User: A glutamate stands out among the mostly hydrophobic strand residues of this site, on a DUF429 domain-containing protein from Fervidicoccus. The binder is a nanobody, numbered sequentially like the target.

Target: MNSDLGKNRNLNLVTEKIMVFGIDLSLNRPSSICLHSWNEKKLQLVKVDGEEAILSVILSKSEDYDYLLVAIDAPLSLNEESGFRDLDRLALSLGCKVLPISMEPMKKLAETGSRLSMRIKNLLKNAIVFETHPWSAAKLLGFSNTEEMVEKILGIHLRGDDADAAACCLVGSMLLLGKAAELVSEDGEDIFVIPEVVQ

Starting binder: DVQLVESGGGVVQPGGSLRLSCVASGYDFSLFSFGWYRQAPGKEREKVAHIGIFGYTNYADSAKGRFTISRDESKNTVYLQMNSLRPEDTAAYYCRAYDRTGGNAYWGQGTLVTVSS

Computed backbone of the complex, before any changes:
């Protein structure tokens, strides 16, 4: 499981202010959002209902930070002809247990996620949006679930959707530290981020 | 406006090397990721390599171990170093840029690589 590994070469992690968002996107209940101020080493959890509220949270930080890093637990693109995107097949090949977007709950989630991603990019010039899968991130790092991963790595006790959101923030932090893997779709447009797994 | 200009293509013998360049202008280079694509006669265009805004790289199986993508922020240039070239690497090579904050993508006009014995 070795892809070419990169390091952050475009951002000055010492001087630039970065907010990392981890979003556990939900259609049937409030979404959990983890906010991690990279430079202050602080985490916040909020729950908001609906896409507009999610955007409002992200926008509230846009002028206070040089960059926003937005990790979303949802498909951020669609595939009209099959249940698996080419990005899904790459993720599966690395041990991620992604579900096909042809399944009804996943299709609606992908529609919402892709719309949210587009709206963030259209409204914010300093936001970098990517997909992740926090459950797979936990498994790849050898944890039973996101709750265990968050507890062992961050030292905090979170449950359910809050743990998933915090796990998304953790993946975003690993991206900044050069400890992630970036999966890229064939057309180059979509990015899926998971922890780097050294074997 | 964003403009991408490829160069460095040419004719080379099998086993030889070429370095392609893609000079980018008209935007904030640091917020773009880049890909190299190629299209051989009668075939579909395929991704060869990609480099993200954080410097992470990805390669097609046919390119791994032989090709290296890199970026130079000071020159607004993306490179593809191609070593151990084979006849099947013969193609038009295209640079593609992706604005990771605005969602737009752009193509260069291409540069021709011919590997012939």
């Amino acid at each position: 499981m070795n892809s070419d590994l990169g390091k952050n070469r475009n951002l000055n992690l010492v001087t630039e202010k970065i907010m990392v968002f981890g979003i556990d996107l939900s259609l049937n209940r409030p979404s959990s959002i983890c906010l991690h101020s990279w430079n202050e080493k602080k985490l916040q959890l909020v729950k908001v209902d609906g896409e507009e509220a999610i955007l409002s949270v992200i926008l509230s930080k846009s002028e206070d930070y040089d960059y926003l890093l937005v990790a979303i637990d949802a498909p951020l693109s669609l595939n009209e002809e099959s249940g698996f995107r080419d990005l899904d097949r790459l993720a599966l090949s690395l041990g991620c247990k992604v579900l096909p977007i042809s399944m009804e709950p996943m299709k609606k989630l992908a529609e919402t996620g892709s719309r949210l991603s587009m709206r963030i990019k259209n409204l914010l010039k300093n936001a970098i949006v990517f997909e992740t899968h926090p459950w797979s991130a936990a498994k790849l790092l050898g944890f039973s679930n996101t709750e265990e991963m968050v507890e062992k790595i961050l030292g905090i006790h979170l449950r359910g959707d809050d743990a998933d959101a915090a796990a998304c923030c953790l993946v975003g932090s690993m991206l900044l530290l050069g400890k992630a893997a970036e999966l890229v779709s064939e057309d180059g447009e979509d990015i899926f981020v998971i922890p780097e797994v050294v074997q | 406006d964003v403009q991408l200009v490829e160069s460095g293509g040419g004719v080379v013998q099998p086993g030889g090397s070429l370095r392609l360049s893609c000079v980018a202008s008209g935007y904030d280079f640091s917020l773009f990721s880049f890909g190299w694509y190629r299209q051989a006669p009668g075939k579909e265009r395929e991704k060869v390599a990609h480099i993200g805004i954080f410097g992470y790289t990805n390669y097609a199986d046919s390119a791994k171990g032989r090709f290296t993508i890199s970026r130079d922020e000071s020159k607004n240039t993306v490179y593809l170093q191609m070593n151990s070239l084979r006849p099947e690497d013969t193609a038009a090579y295209y640079c593609r840029a992706y604005d990771r904050t605005g969602g737009n993508a752009y193509w260069g006009q291409g540069t021709l690589v011919t590997v012939s014995s």

Advisor: That is the target's Glu182. Every structure and binding effect here is computed rather than measured.

User: So if I introduce F54Y, Y59R and T101S, does binding go down?

Advisor: Yes, predicted binding drops sharply, with no reliable pose. In CDR2, Phe54 lies against the target's Leu11, Leu69, Leu175 and Leu176, where a hydroxyl may fit poorly. But the variant also alters Thr101, a CDR3 contact with target Lys125, so blame is uncertain.

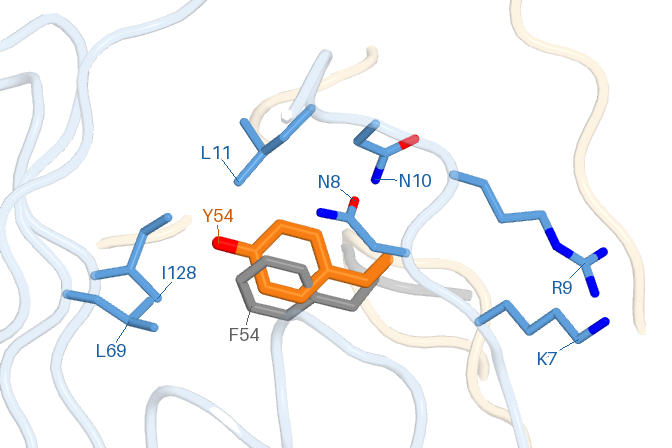
F54Y on the earlier pose near target Leu11 and Leu69, with the old side chain gray, the new orange and target residues blue. The close-ups each come from a single predicted structure, whose polar contacts are dashed; the text follows the consensus of the predictions, so the two can differ.

User: What consequence does Y98N have for binding?

Advisor: Predicted binding becomes much weaker, and the pose uncertain. Tyr98 in CDR3 hydrogen-bonds to the target's Asp187 backbone and covers Gly188 and Glu189. Asparagine is probably too small to cover that loop.

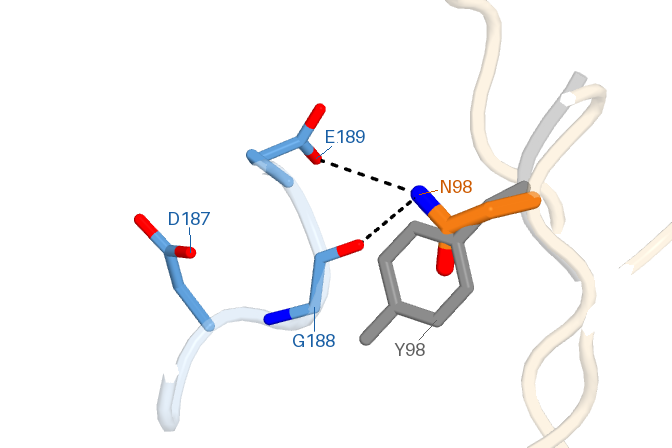
Y98N beside target Asp187, Gly188 and Glu189.

User: Are H50L, I53N and F54Q likely to strengthen binding?

Advisor: No, they are predicted to weaken it greatly, leaving no dependable pose. These CDR2 residues originally touch the target's Val184, Ile128 and leucine cluster, respectively. Disturbing all three hydrophobic contacts may be too much.

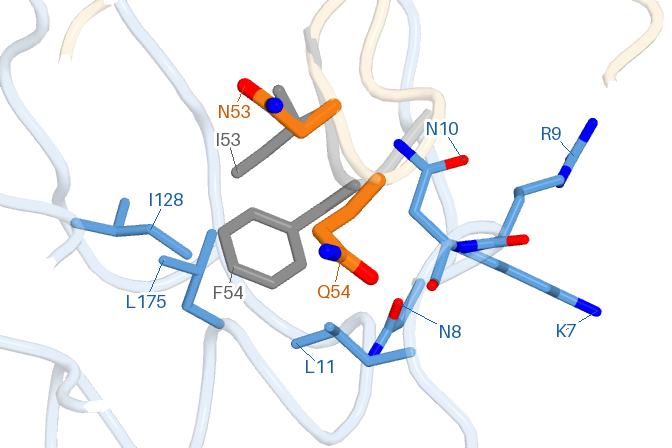
F54Q and I53N on the earlier pose near target Leu11, Ile128 and Leu175.

User: Should F54N, G55Q and T57I enhance or reduce affinity?

Advisor: They are expected to reduce it greatly, with no settled pose. The ring against the target's leucines goes, while Gly55 and Thr57, which only graze the target, gain bulk that could crowd CDR2.

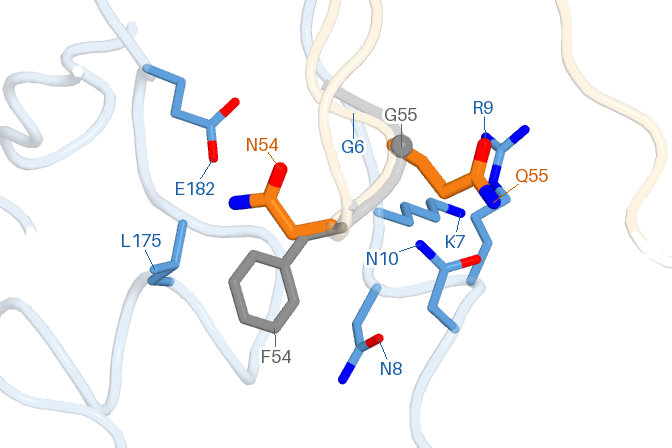
F54N and G55Q on the earlier pose near target Arg9, Asn10 and Leu175.

User: Does the binder bind better with G52S, Y56R and G102R?

Advisor: No, far worse in the prediction, which finds no convincing pose. Both glycines are marginal contacts, but Tyr56 hydrogen-bonds to the target's Leu175 and Ala180 backbones and rests on Glu182. Its loss may matter, though no edit is isolated.

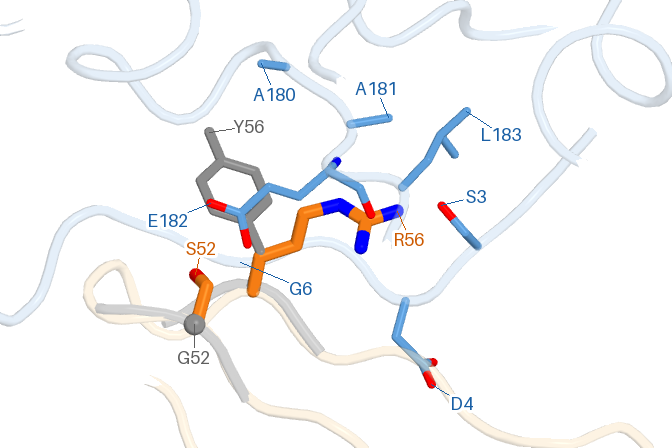
Y56R and G52S on the earlier pose near target Ala180 and Glu182.

User: Compared with the best design so far, do Y56S, Y59N and T101Y improve binding?

Advisor: Yes, predicted binding improves greatly, and all three carry forward. The pose shifts: Ser56 trades tyrosine's broad contact for hydrogen bonds to target Glu182, which Tyr101 and the binder's backbone at 53 and 54 also bond. Tyr101 moves from the target's Lys125 to Ile128, Phe130 and Ile191, while position 59 loses a faint contact. The bonds around Glu182 plausibly explain the gain.

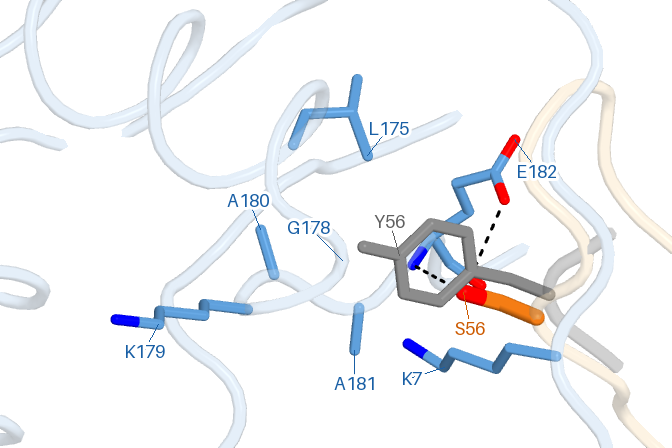
Y56S near target Ala180, Ala181 and Glu182.

User: If I then introduce G52W, F54L and Y98H, does binding go down?

Advisor: Yes, predicted binding falls steeply, without a trustworthy pose. Tryptophan may not fit where Gly52 skims target Glu182, and the other edits shrink side chains touching the target's leucines and Gly188.

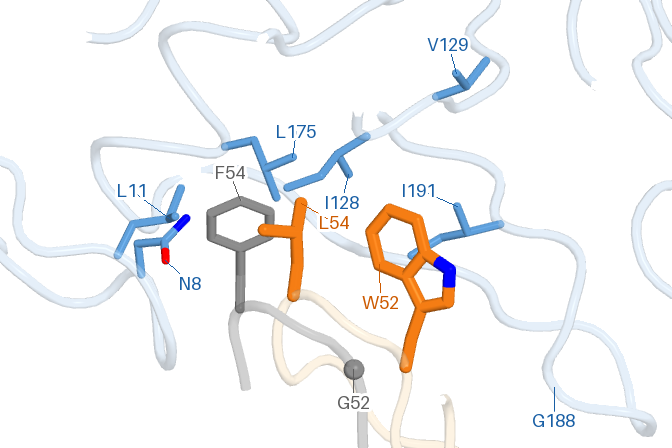
F54L and G52W near target Leu11, Ile128 and Leu175.

User: What does F54Q alone do to binding?

Advisor: Predicted binding becomes much weaker, and no pose is secure. Phe54 here contacts the target's four leucines, Ile128 and Glu182. With Ser56 and Tyr101 present, glutamine apparently cannot replace that packing.

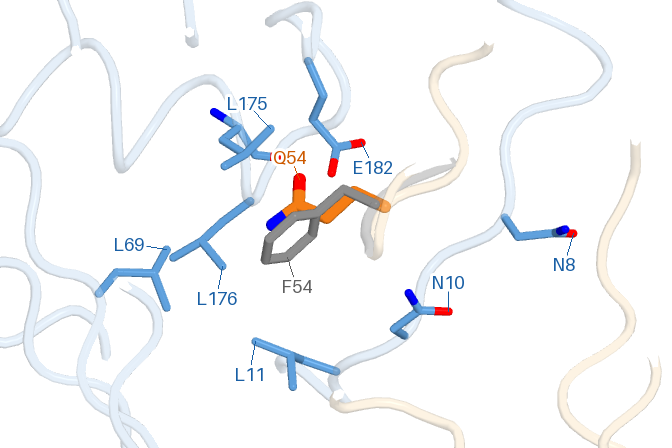
F54Q on the earlier pose near target Leu11, Leu175 and Leu176.

User: Is Y98W likely to strengthen binding?

Advisor: Yes, the prediction is stronger, and Trp98 is kept. Both rings rest on target Gly188, so the contacts leave the gain unexplained. A broader ring may cover the exposed backbone better.

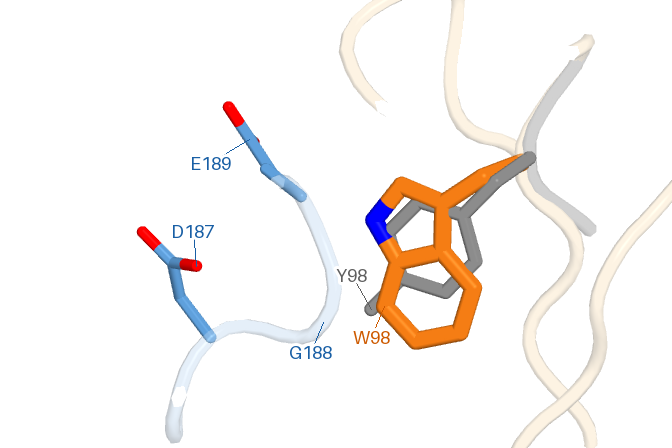
Y98W beside target Asp187, Gly188 and Glu189.

User: Are F54Q, S56Y and Y101T expected to enhance or reduce affinity?

Advisor: They are expected to enhance it, giving a new best design so far. The pose shifts, and Gln54 leaves the leucine packing to hydrogen-bond to the target's Leu176 backbone and touch Gly178. Tyr56 swaps serine's bonds for packing on target Ala181, Glu182 and Glu196. Thr101 gives up its Glu182 bond for the target's Lys125 backbone, Tyr67, Asn126 and Ile128. Glutamine's effect evidently depends on the surrounding design.

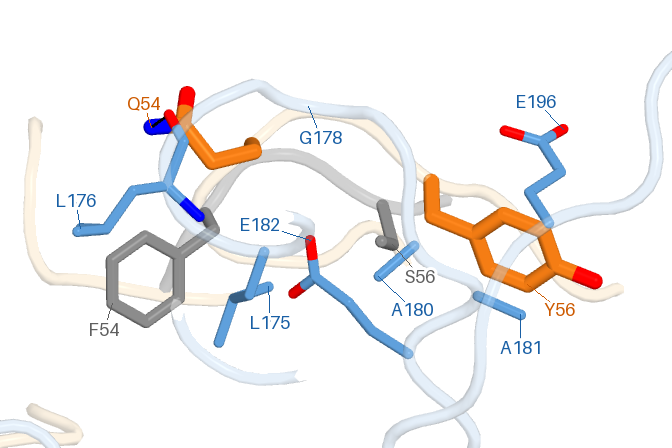
F54Q and S56Y near target Leu176, Gly178 and Glu182.

User: Does the binder bind better with Q54F?

Advisor: No, it is predicted to bind far worse. Phenylalanine regains the target's leucines but loses the Leu176 backbone bond, and binder Leu31, Ile53 and Thr101 each lose a hydrophobic contact. Glutamine thus matters in this setting, perhaps by letting those residues seat well.

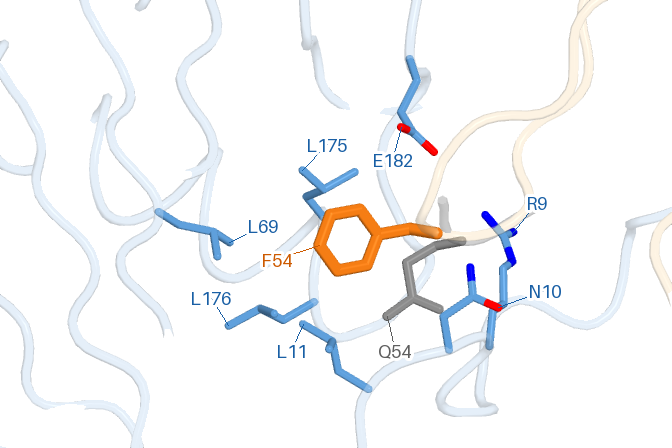
Q54F near target Leu11, Leu175 and Leu176.

User: Against the best design so far, do D28T, R100L and G102S improve binding?

Advisor: No, predicted binding declines sharply and the pose changes. Asp28 in CDR1 loses its salt bridge to target Arg9. Arg100 had bonded the target's Gly188 backbone, whereas Leu100 lands on Trp38, Ile153 and Met174. Position 102 stays peripheral. Losing two polar anchors may unseat the binder.

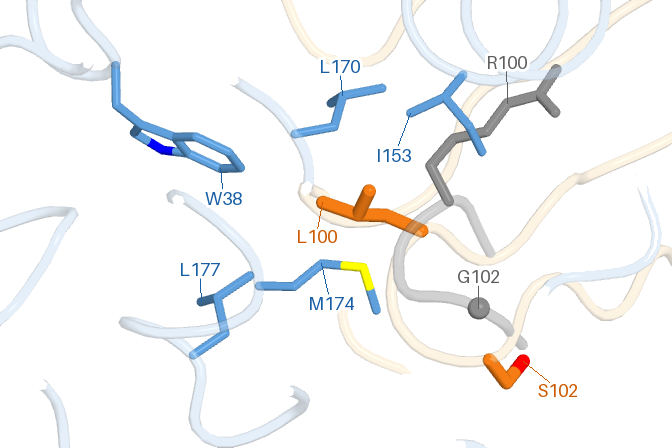
R100L and G102S, with the old binder laid onto the new pose, near target Trp38, Ile153 and Met174.

User: If I introduce S30D, does binding go down?

Advisor: No, predicted binding holds about steady, and Ser30 stays. In CDR1, serine brushes target Asn10. Aspartate touches it more fully but forms no salt bridge, which may explain the indifference.

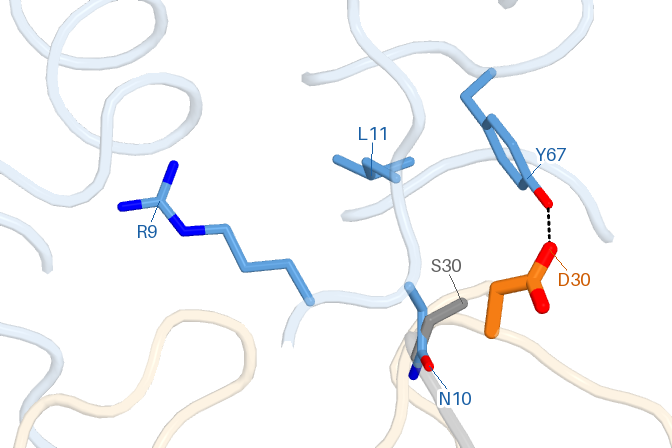
S30D near target Arg9 and Asn10.

User: What consequence do D28Q, I53K and Y56M have?

Advisor: Predicted binding becomes far weaker, with no credible pose. The variant removes the charge paired with target Arg9, puts a charge where Ile53 meets target Leu175, and strips the ring from Glu182. Any of these could be costly.

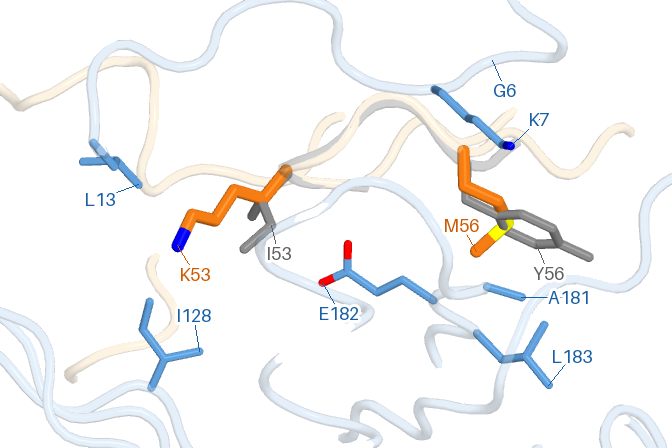
Y56M and I53K near target Ala181 and Glu182.

User: Are D28S, Q54F and W98Y likely to strengthen binding?

Advisor: No, they are predicted to weaken it greatly. Ser28 loses target Arg9, Phe54 exchanges the Leu176 backbone bond for leucine packing, and Tyr98 bonds the target's Asp187 backbone instead of Gly188. Q54F is costly alone, so the others' share is unclear.

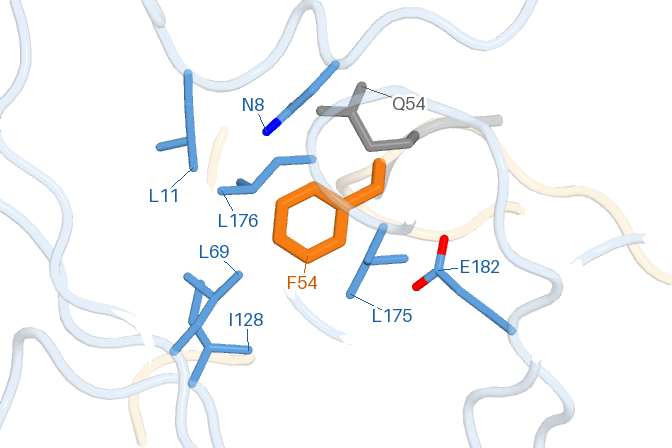
Q54F near target Leu11, Leu175 and Leu176.

User: Which design is best overall, and what does this target want?

Advisor: The best carries F54Q, Y59N and Y98W, and is predicted to bind far better than the start, with a confident interface.

Final binder: DVQLVESGGGVVQPGGSLRLSCVASGYDFSLFSFGWYRQAPGKEREKVAHIGIQGYTNNADSAKGRFTISRDESKNTVYLQMNSLRPEDTAAYYCRAWDRTGGNAYWGQGTLVTVSS

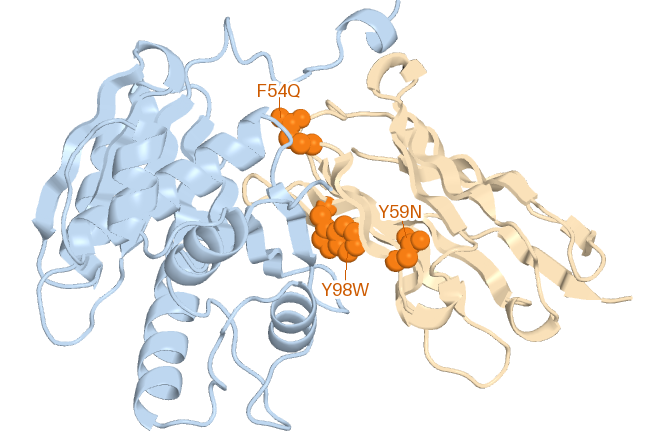
The final complex, with the target pale blue, the binder pale orange and side chains that differ from the start as orange spheres.

The predictions favor a CDR2 whose backbone at 53 and 54 bonds target Glu182, with hydrophobic Ile53 on Leu175 and aromatic Tyr56 over the strand. Alongside Tyr56 and Thr101, they favor Gln54 reaching the target's Leu176 backbone; with Ser56 and Tyr101, phenylalanine does better.

They also favor a large aromatic at 98, with tryptophan the best tried, against the target's Asp187 to Glu189 loop, which binder Arg96 and Arg100 also grip. Framework Tyr37 and Lys47 bond the target's backbone nearby, and acidic Asp28 pairs with target Arg9.

The clearest things to avoid are a small side chain at 98 and changing 54 without regard to 56 and 101. Replacing Asp28 or Arg100, or enlarging Gly52 or Gly55, also looks unfavorable, though those edits appear only in combinations.